# Reshaping a nanobody against a Fic/DOC family protein

The target was a Fic/DOC family protein from Moraxella catarrhalis, possibly a single domain of it: MADYSEVRKILATSAQSQDEAIEKDRLERTITSIRTQRLAQNPIVGKYDFEHLSKIHKYLFEGLYDHAGELRPETEYWRKQSSDNTMLTEFAKASDCITIIKETSNFIIDNNYLKDLDRENFLYEFAVSYAEFNYAHPFLEGNGRATRILSQQLAQEAGYAFDSQKIDKAE

The starting nanobody, numbered sequentially along its chain, was: QVQLQESGGGLVQPGGSLRLSCAASGFTFSTYRMRWYRQAPGEEREFVAFIYRFKSITNYADSVKGRFTISRDNGKNTLYLQMNSLKPEDTAVYFCVATDIFDRPSWGQGTQVTVSS

Structure prediction before any mutation:
């Protein structure tokens, strides 16, 4: 396996200029794209709980983020209202993240990993589960990518293709 | 289509209590995140309380913590706000707000709460 030790050192340091920030972003995107492809070929097995999501996040961001796989600090929360008032976005408190993810995992398990649903009901319950993981927002960074990988694995296990365009239509 | 009907507002003395209800229809209530907002005359709407679809997960504005309790009954498609130890500064129109899984809010018409000295 290629050792990216010098790349990891560069990515682990704070960017001191705009050129450094652009280079670090490019390297991060390249590495995470490769790791995402590897996860698609060799999924991390789990129960769609925080342990599972944390392992995905750690694999995806190890050597890129110091906090890879770690729950964000309690003091980090987000509440946004769009300027046109069409959106009210809020992420869970850190103290609630594991509970939300555990309850979502229990729902998935209790419904046989969404395998026995027709397409319309699958798309609805999949969208609800995706929104639950997104609301939990358990990491400082990289929540979107980790959530997409976990959700793709859920769809594949249920026998459906995961596509960002189709997810928009499932809404 | 989302329909929200608040009730239970009224006039109350300081230190009193009121219980607001919000009857919901036209959507799958159990999958929606629910909120109470309030608006005093001449002011912007302000957040009061939040309840997730799992009713054990709640959040409150600092000004109401310990006095107000948000709850939901998914079997009755109803959101509640129990307001205790009411103060004149709690005087406002209270709105029920339902947010779908895409963070799009739907607002009720509001119910007036007046706390008179």

All structures and binding outcomes here were computed rather than measured.

The site combined helices with a strand. The nanobody's CDR2 lay against the target's helical Asp96, Ile100, Glu103, Glu132 and Tyr135. CDR3 ran beside the target strand around Leu88, and CDR1 reached the target's Glu90 and Tyr124. Each trial mutated the working design, the best nanobody so far, and was compared with it.

## Trial 1: Leucine in place of Arg104

Arg104, in CDR3, only grazed the target's Thr86 and Met87. The mutant was predicted to bind more loosely and was dropped. The model could not place it with confidence, so contacts offered no explanation.

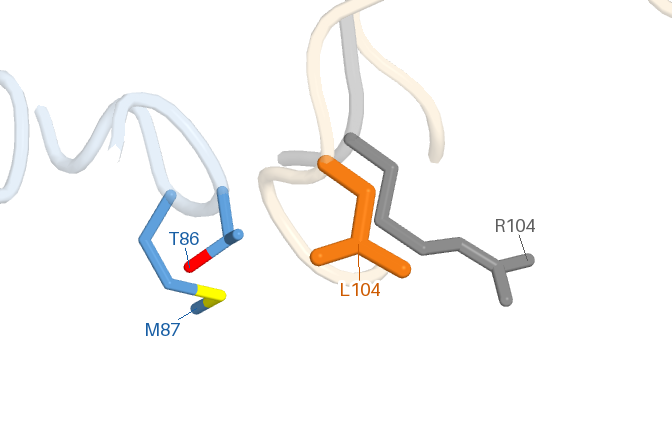
Leucine in place of Arg104 near target Thr86 and Met87, with the old side chain gray, the new one orange and target residues blue. Only one of the repeated predictions is pictured each time, with dashes for its possible hydrogen bonds; some don't hold up in repeat predictions, and the text doesn't count them.

## Trial 2: Histidine in place of Arg35, phenylalanine in place of Ile57, leucine in place of Pro105

On the target, CDR1's Arg35 touched Leu88 and formed a salt bridge with Glu90, CDR2's Ile57 met Asp96 and Ile100, and CDR3's Pro105 rested on Thr86, Met87 and Leu88. The takeaway was better predicted binding, and this became the working design.

His35 hydrogen-bonded to Glu90, which gained a salt bridge with the nanobody's Arg33. Phe57 added target Thr99. Leu105 reached target Gln81 and Asn85 and made a backbone hydrogen bond with Thr86, plausibly using the amide hydrogen that proline lacks. No single mutation could be credited.

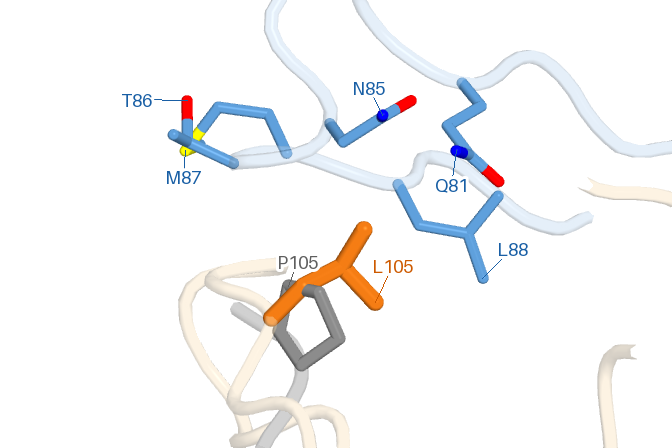
Leucine in place of Pro105, with target Gln81 and Asn85 through Leu88.

## Trial 3: Tryptophan in place of Leu105

Leu105 covered the target's Gln81 and Asn85 through Leu88. The model indicated impaired binding, so leucine stayed. Tryptophan kept those contacts and hydrogen-bonded to Asn85's backbone, but the nanobody's Arg33 and Tyr37 lost hydrogen bonds to the target. The bulky ring may have shifted its neighbors.

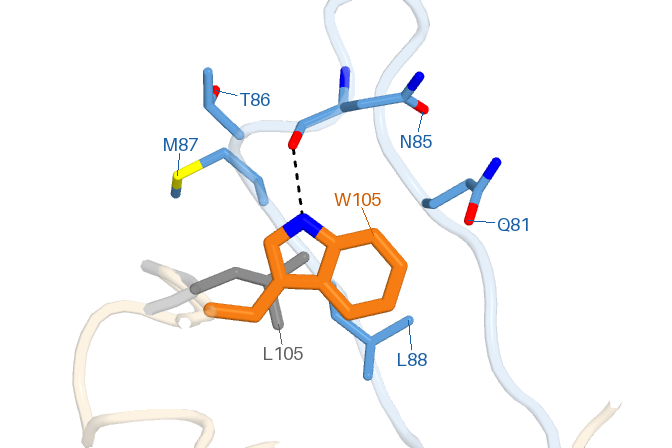
Tryptophan in place of Leu105, with target Gln81 and Asn85 through Leu88.

## Trial 4: Methionine in place of Phe57

Phe57 lay on the target's Asp96, Thr99 and Ile100. Binding was predicted to tighten, and methionine was carried forward. It touched the same residues, while the nanobody's Tyr52 regained contact with Ile100 and a hydrogen bond to target Glu132. A flexible chain probably fitted this helix face better than a rigid ring.

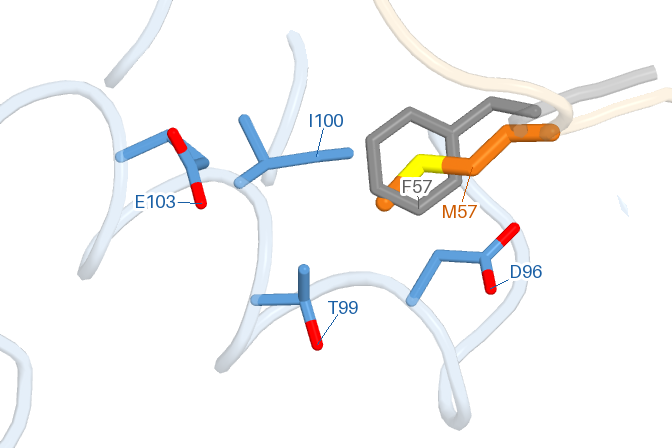
Methionine in place of Phe57, with target Asp96, Thr99, Ile100 and Glu103.

## Trial 5: Arginine in place of Thr31, lysine in place of Arg33, isoleucine in place of Phe50

In CDR1, Thr31 brushed target Tyr124, while Arg33 touched target Tyr135 and paired with Glu90. CDR2's Phe50 met target Tyr77 and Tyr135. Predicted binding deteriorated sharply, and the set was discarded.

Arg31 gained a salt bridge with target Glu125 and Lys33 preserved arginine's contacts, but Ile50 lost Tyr135. Losing aromatic packing may have contributed, though the effects could not be separated.

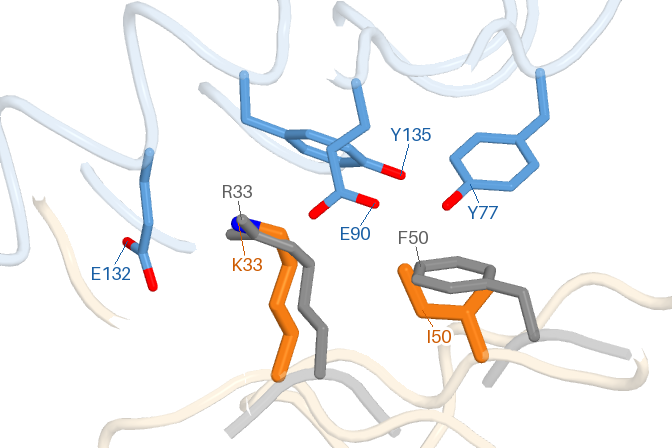
Lysine in place of Arg33 and isoleucine in place of Phe50, with target Tyr77, Glu90, Glu132 and Tyr135.

## Trial 6: Leucine in place of Tyr52

CDR2's Tyr52 touched the target's Ile100 and Tyr135 and hydrogen-bonded to Glu132. The model showed essentially unaltered binding, and tyrosine was retained. Leucine kept the nonpolar contacts but lost Glu132. That bond was perhaps dispensable, or offset by a new one between the nanobody's Thr31 and target Tyr124.

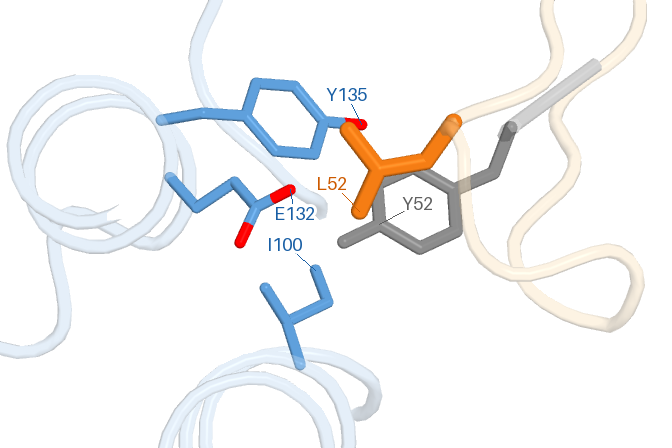
Leucine in place of Tyr52, with target Ile100, Glu132 and Tyr135.

## Trial 7: Phenylalanine in place of Leu105

Leu105 now sat against the target's Gln81, Thr86, Met87 and Leu88. The mutant was expected to bind far more loosely and was rejected. Phenylalanine traded Met87 for Asn85, and the nanobody's Tyr37 stopped packing against target Arg79. Size alone could not explain the drop, since the larger tryptophan had cost less.

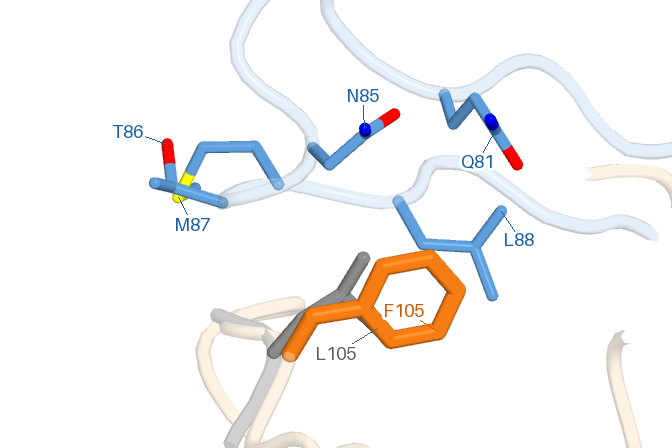
Phenylalanine in place of Leu105, with target Gln81 and Asn85 through Leu88.

## Trial 8: Aspartate in place of Leu105

Besides its packing, Leu105 shared a backbone hydrogen bond with target Thr86. The result was a steep fall in predicted binding, so leucine remained. Aspartate formed a salt bridge with target Arg79 but lost all of leucine's contacts. The charge pair apparently could not replace a nonpolar side chain seated against the strand.

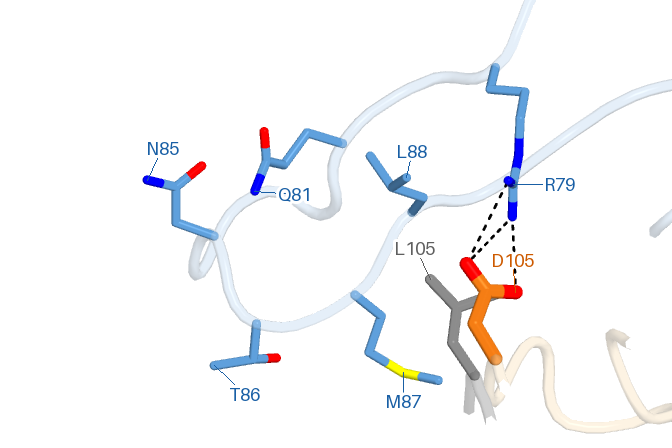
Aspartate in place of Leu105, with target Arg79, Gln81 and Asn85 through Leu88.

## Trial 9: Glycine in place of Arg33, tyrosine in place of Phe50, asparagine in place of Arg104

On the target, Arg33 engaged Glu90 and Tyr135, Phe50 met Tyr77 and Tyr135, and Arg104 touched Met87. Modelled binding was severely impaired, and none was kept. Tyr50 and Asn104 preserved the old contacts, whereas Gly33 made no lasting ones. The missing arginine at 33 was a likely but unproven cause.

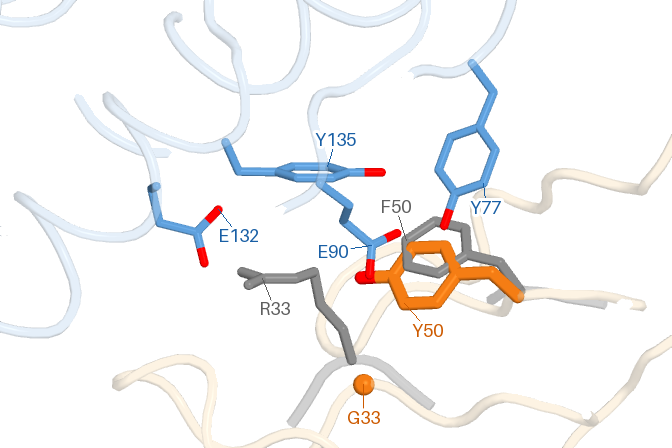
Glycine in place of Arg33 and tyrosine in place of Phe50, with target Tyr77, Glu90, Glu132 and Tyr135.

## Trial 10: Arginine in place of His35, isoleucine in place of Met57, serine in place of Leu105

His35 touched target Leu88, Met57 spanned target Asp96, Thr99 and Ile100, and Leu105 covered the target's Gln81 and Thr86 through Leu88. This variant was predicted to bind much more loosely and was set aside.

Arg35 paired with target Glu90, but Arg33 lost that salt bridge, and the new charge lay near the target's positive Arg79. Ile57 lost Thr99, and Ser105 packed only against Thr86, despite a hydrogen bond to Leu88's backbone. Repulsion and thinner packing could both have mattered.

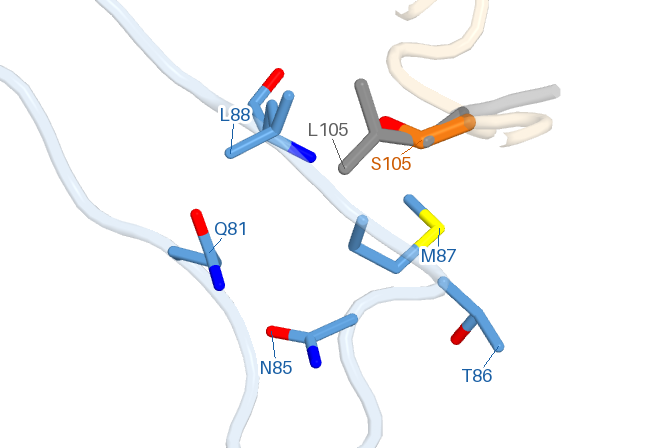
Serine in place of Leu105, with target Gln81 and Asn85 through Leu88.

## Trial 11: Serine in place of Asn59

CDR2's Asn59 leaned on the target's Tyr77. Predicted binding improved, and serine joined the working design. It kept that contact, while the backbone of neighboring Thr58 gained a hydrogen bond to target Lys93. The smaller side chain may have let CDR2 settle closer.

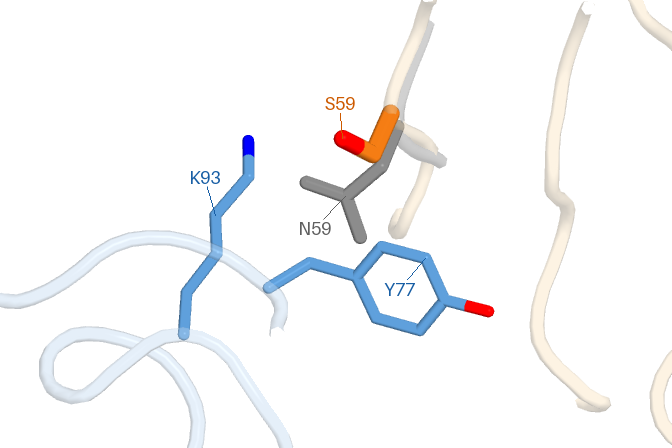
Serine in place of Asn59, with target Tyr77 and Lys93.

## Trial 12: Proline in place of Lys55

CDR2's Lys55 had no persistent target contact in this design. The model reported about the same binding, and lysine stayed. Proline made no lasting contact either, suggesting that this position contributed little.

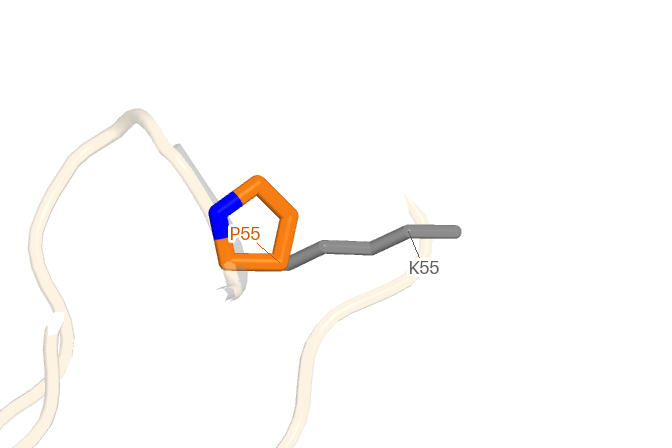
Proline in place of Lys55, with no target residue close enough to draw.

## Trial 13: Asparagine in place of His35, tryptophan in place of Tyr52, lysine in place of Arg104

His35 touched target Leu88 and hydrogen-bonded to Glu90. Tyr52 met target Ile100, Glu132 and Tyr135, and Arg104 touched target Met87 and now paired with Glu171. Binding was predicted to be far looser, and the mutations were dropped.

Trp52 kept tyrosine's contacts and added target Glu103, but Asn35 only skimmed the target, Lys104 lost the salt bridge, and the nanobody's Thr58 released target Lys93. These polar losses may have outweighed the added packing.

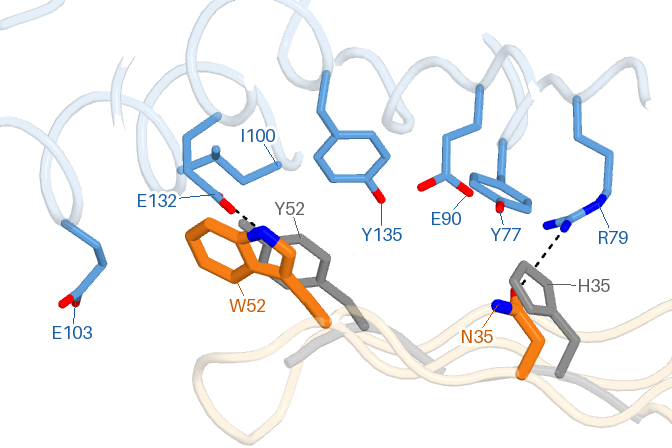
Tryptophan in place of Tyr52 and asparagine in place of His35, with target Tyr77, Arg79, Glu90, Ile100, Glu103, Glu132 and Tyr135.

## Trial 14: Isoleucine in place of Met57, asparagine in place of Ser59, isoleucine in place of Thr99

Met57 lay on target Asp96, Thr99 and Ile100, and Ser59 on target Tyr77. The nanobody's own Thr99, in CDR3, grazed target Leu88 and Glu90. Predicted binding deteriorated, so the working design stood.

Ile99 settled against Leu88, but Ile57 lost target Thr99 and the bond from Thr58 to target Lys93 disappeared. The CDR2 reversions plausibly undid earlier gains.

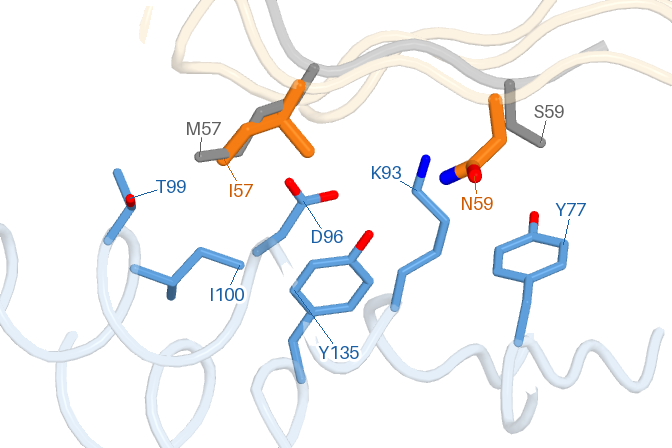
Isoleucine in place of Met57 and asparagine in place of Ser59, with target Tyr77, Lys93, Asp96, Thr99, Ile100 and Tyr135.

## Trial 15: Phenylalanine in place of Met57

Met57 rested on the target helix at Asp96, Thr99 and Ile100. The model indicated greatly impaired binding, and methionine was kept. Phenylalanine touched the same residues, while the nanobody's Arg33 lost target Tyr135. The direction agreed with trial 4, though the contacts hardly explained the size.

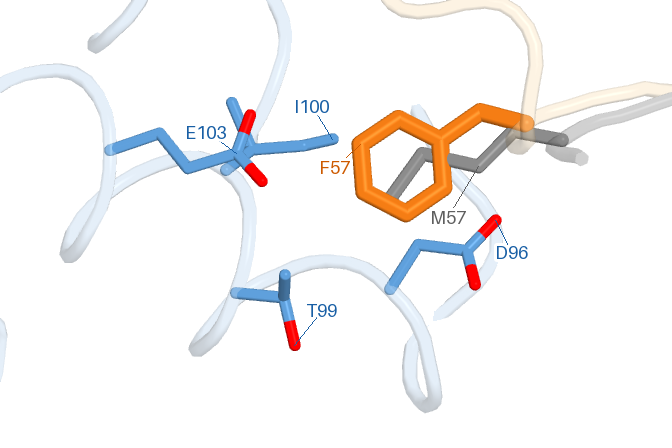
Phenylalanine in place of Met57, with target Asp96, Thr99, Ile100 and Glu103.

## Trial 16: Methionine in place of Phe50

Phe50 touched the target's Tyr77 and Tyr135. The mutant was expected to bind more loosely and was not adopted. Methionine lost Tyr135, as isoleucine had, suggesting that an aromatic ring spanned these tyrosines better.

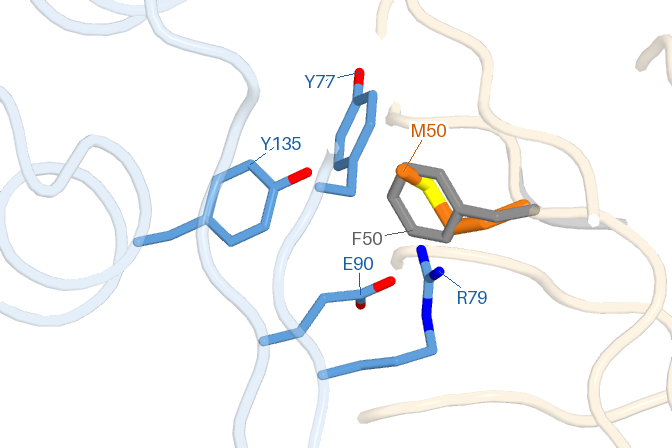
Methionine in place of Phe50, with target Tyr77, Arg79, Glu90 and Tyr135.

## The resulting design

The best design came from trial 11 and carried His35, Met57, Ser59 and Leu105. It had a confidently modelled interface and was predicted to bind far better than the start.

Its sequence was: QVQLQESGGGLVQPGGSLRLSCAASGFTFSTYRMHWYRQAPGEEREFVAFIYRFKSMTSYADSVKGRFTISRDNGKNTLYLQMNSLKPEDTAVYFCVATDIFDRLSWGQGTQVTVSS

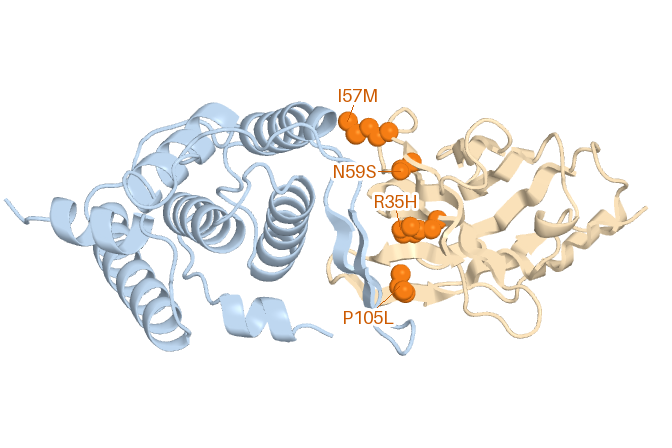
The whole final complex, with the target pale blue, the nanobody pale orange and side chains that differ from the start as orange spheres.

## What the target wants from a binder

Along the target's strands, the predictions favored leucine at nanobody position 105, with its backbone bonded to target Thr86. Arg33 and His35 served target Glu90, and Arg104 reached target Glu171, although 33 and 35 were never tested alone. The nanobody's Tyr37, Phe47, Ile101 and Asp103 also carried contacts but were never varied.

In CDR2, the predictions favored an aromatic ring at 50 against the target's tyrosines, flexible methionine at 57 against its helix, and a small serine at 59. Position 52 accepted tyrosine or leucine, and 55 tolerated proline.

They argued against aromatic rings or aspartate at 105, phenylalanine at 57, methionine at 50 and, less certainly, leucine at 104 or added positive charge near target Arg79. New salt bridges did not rescue variants that had lost packing.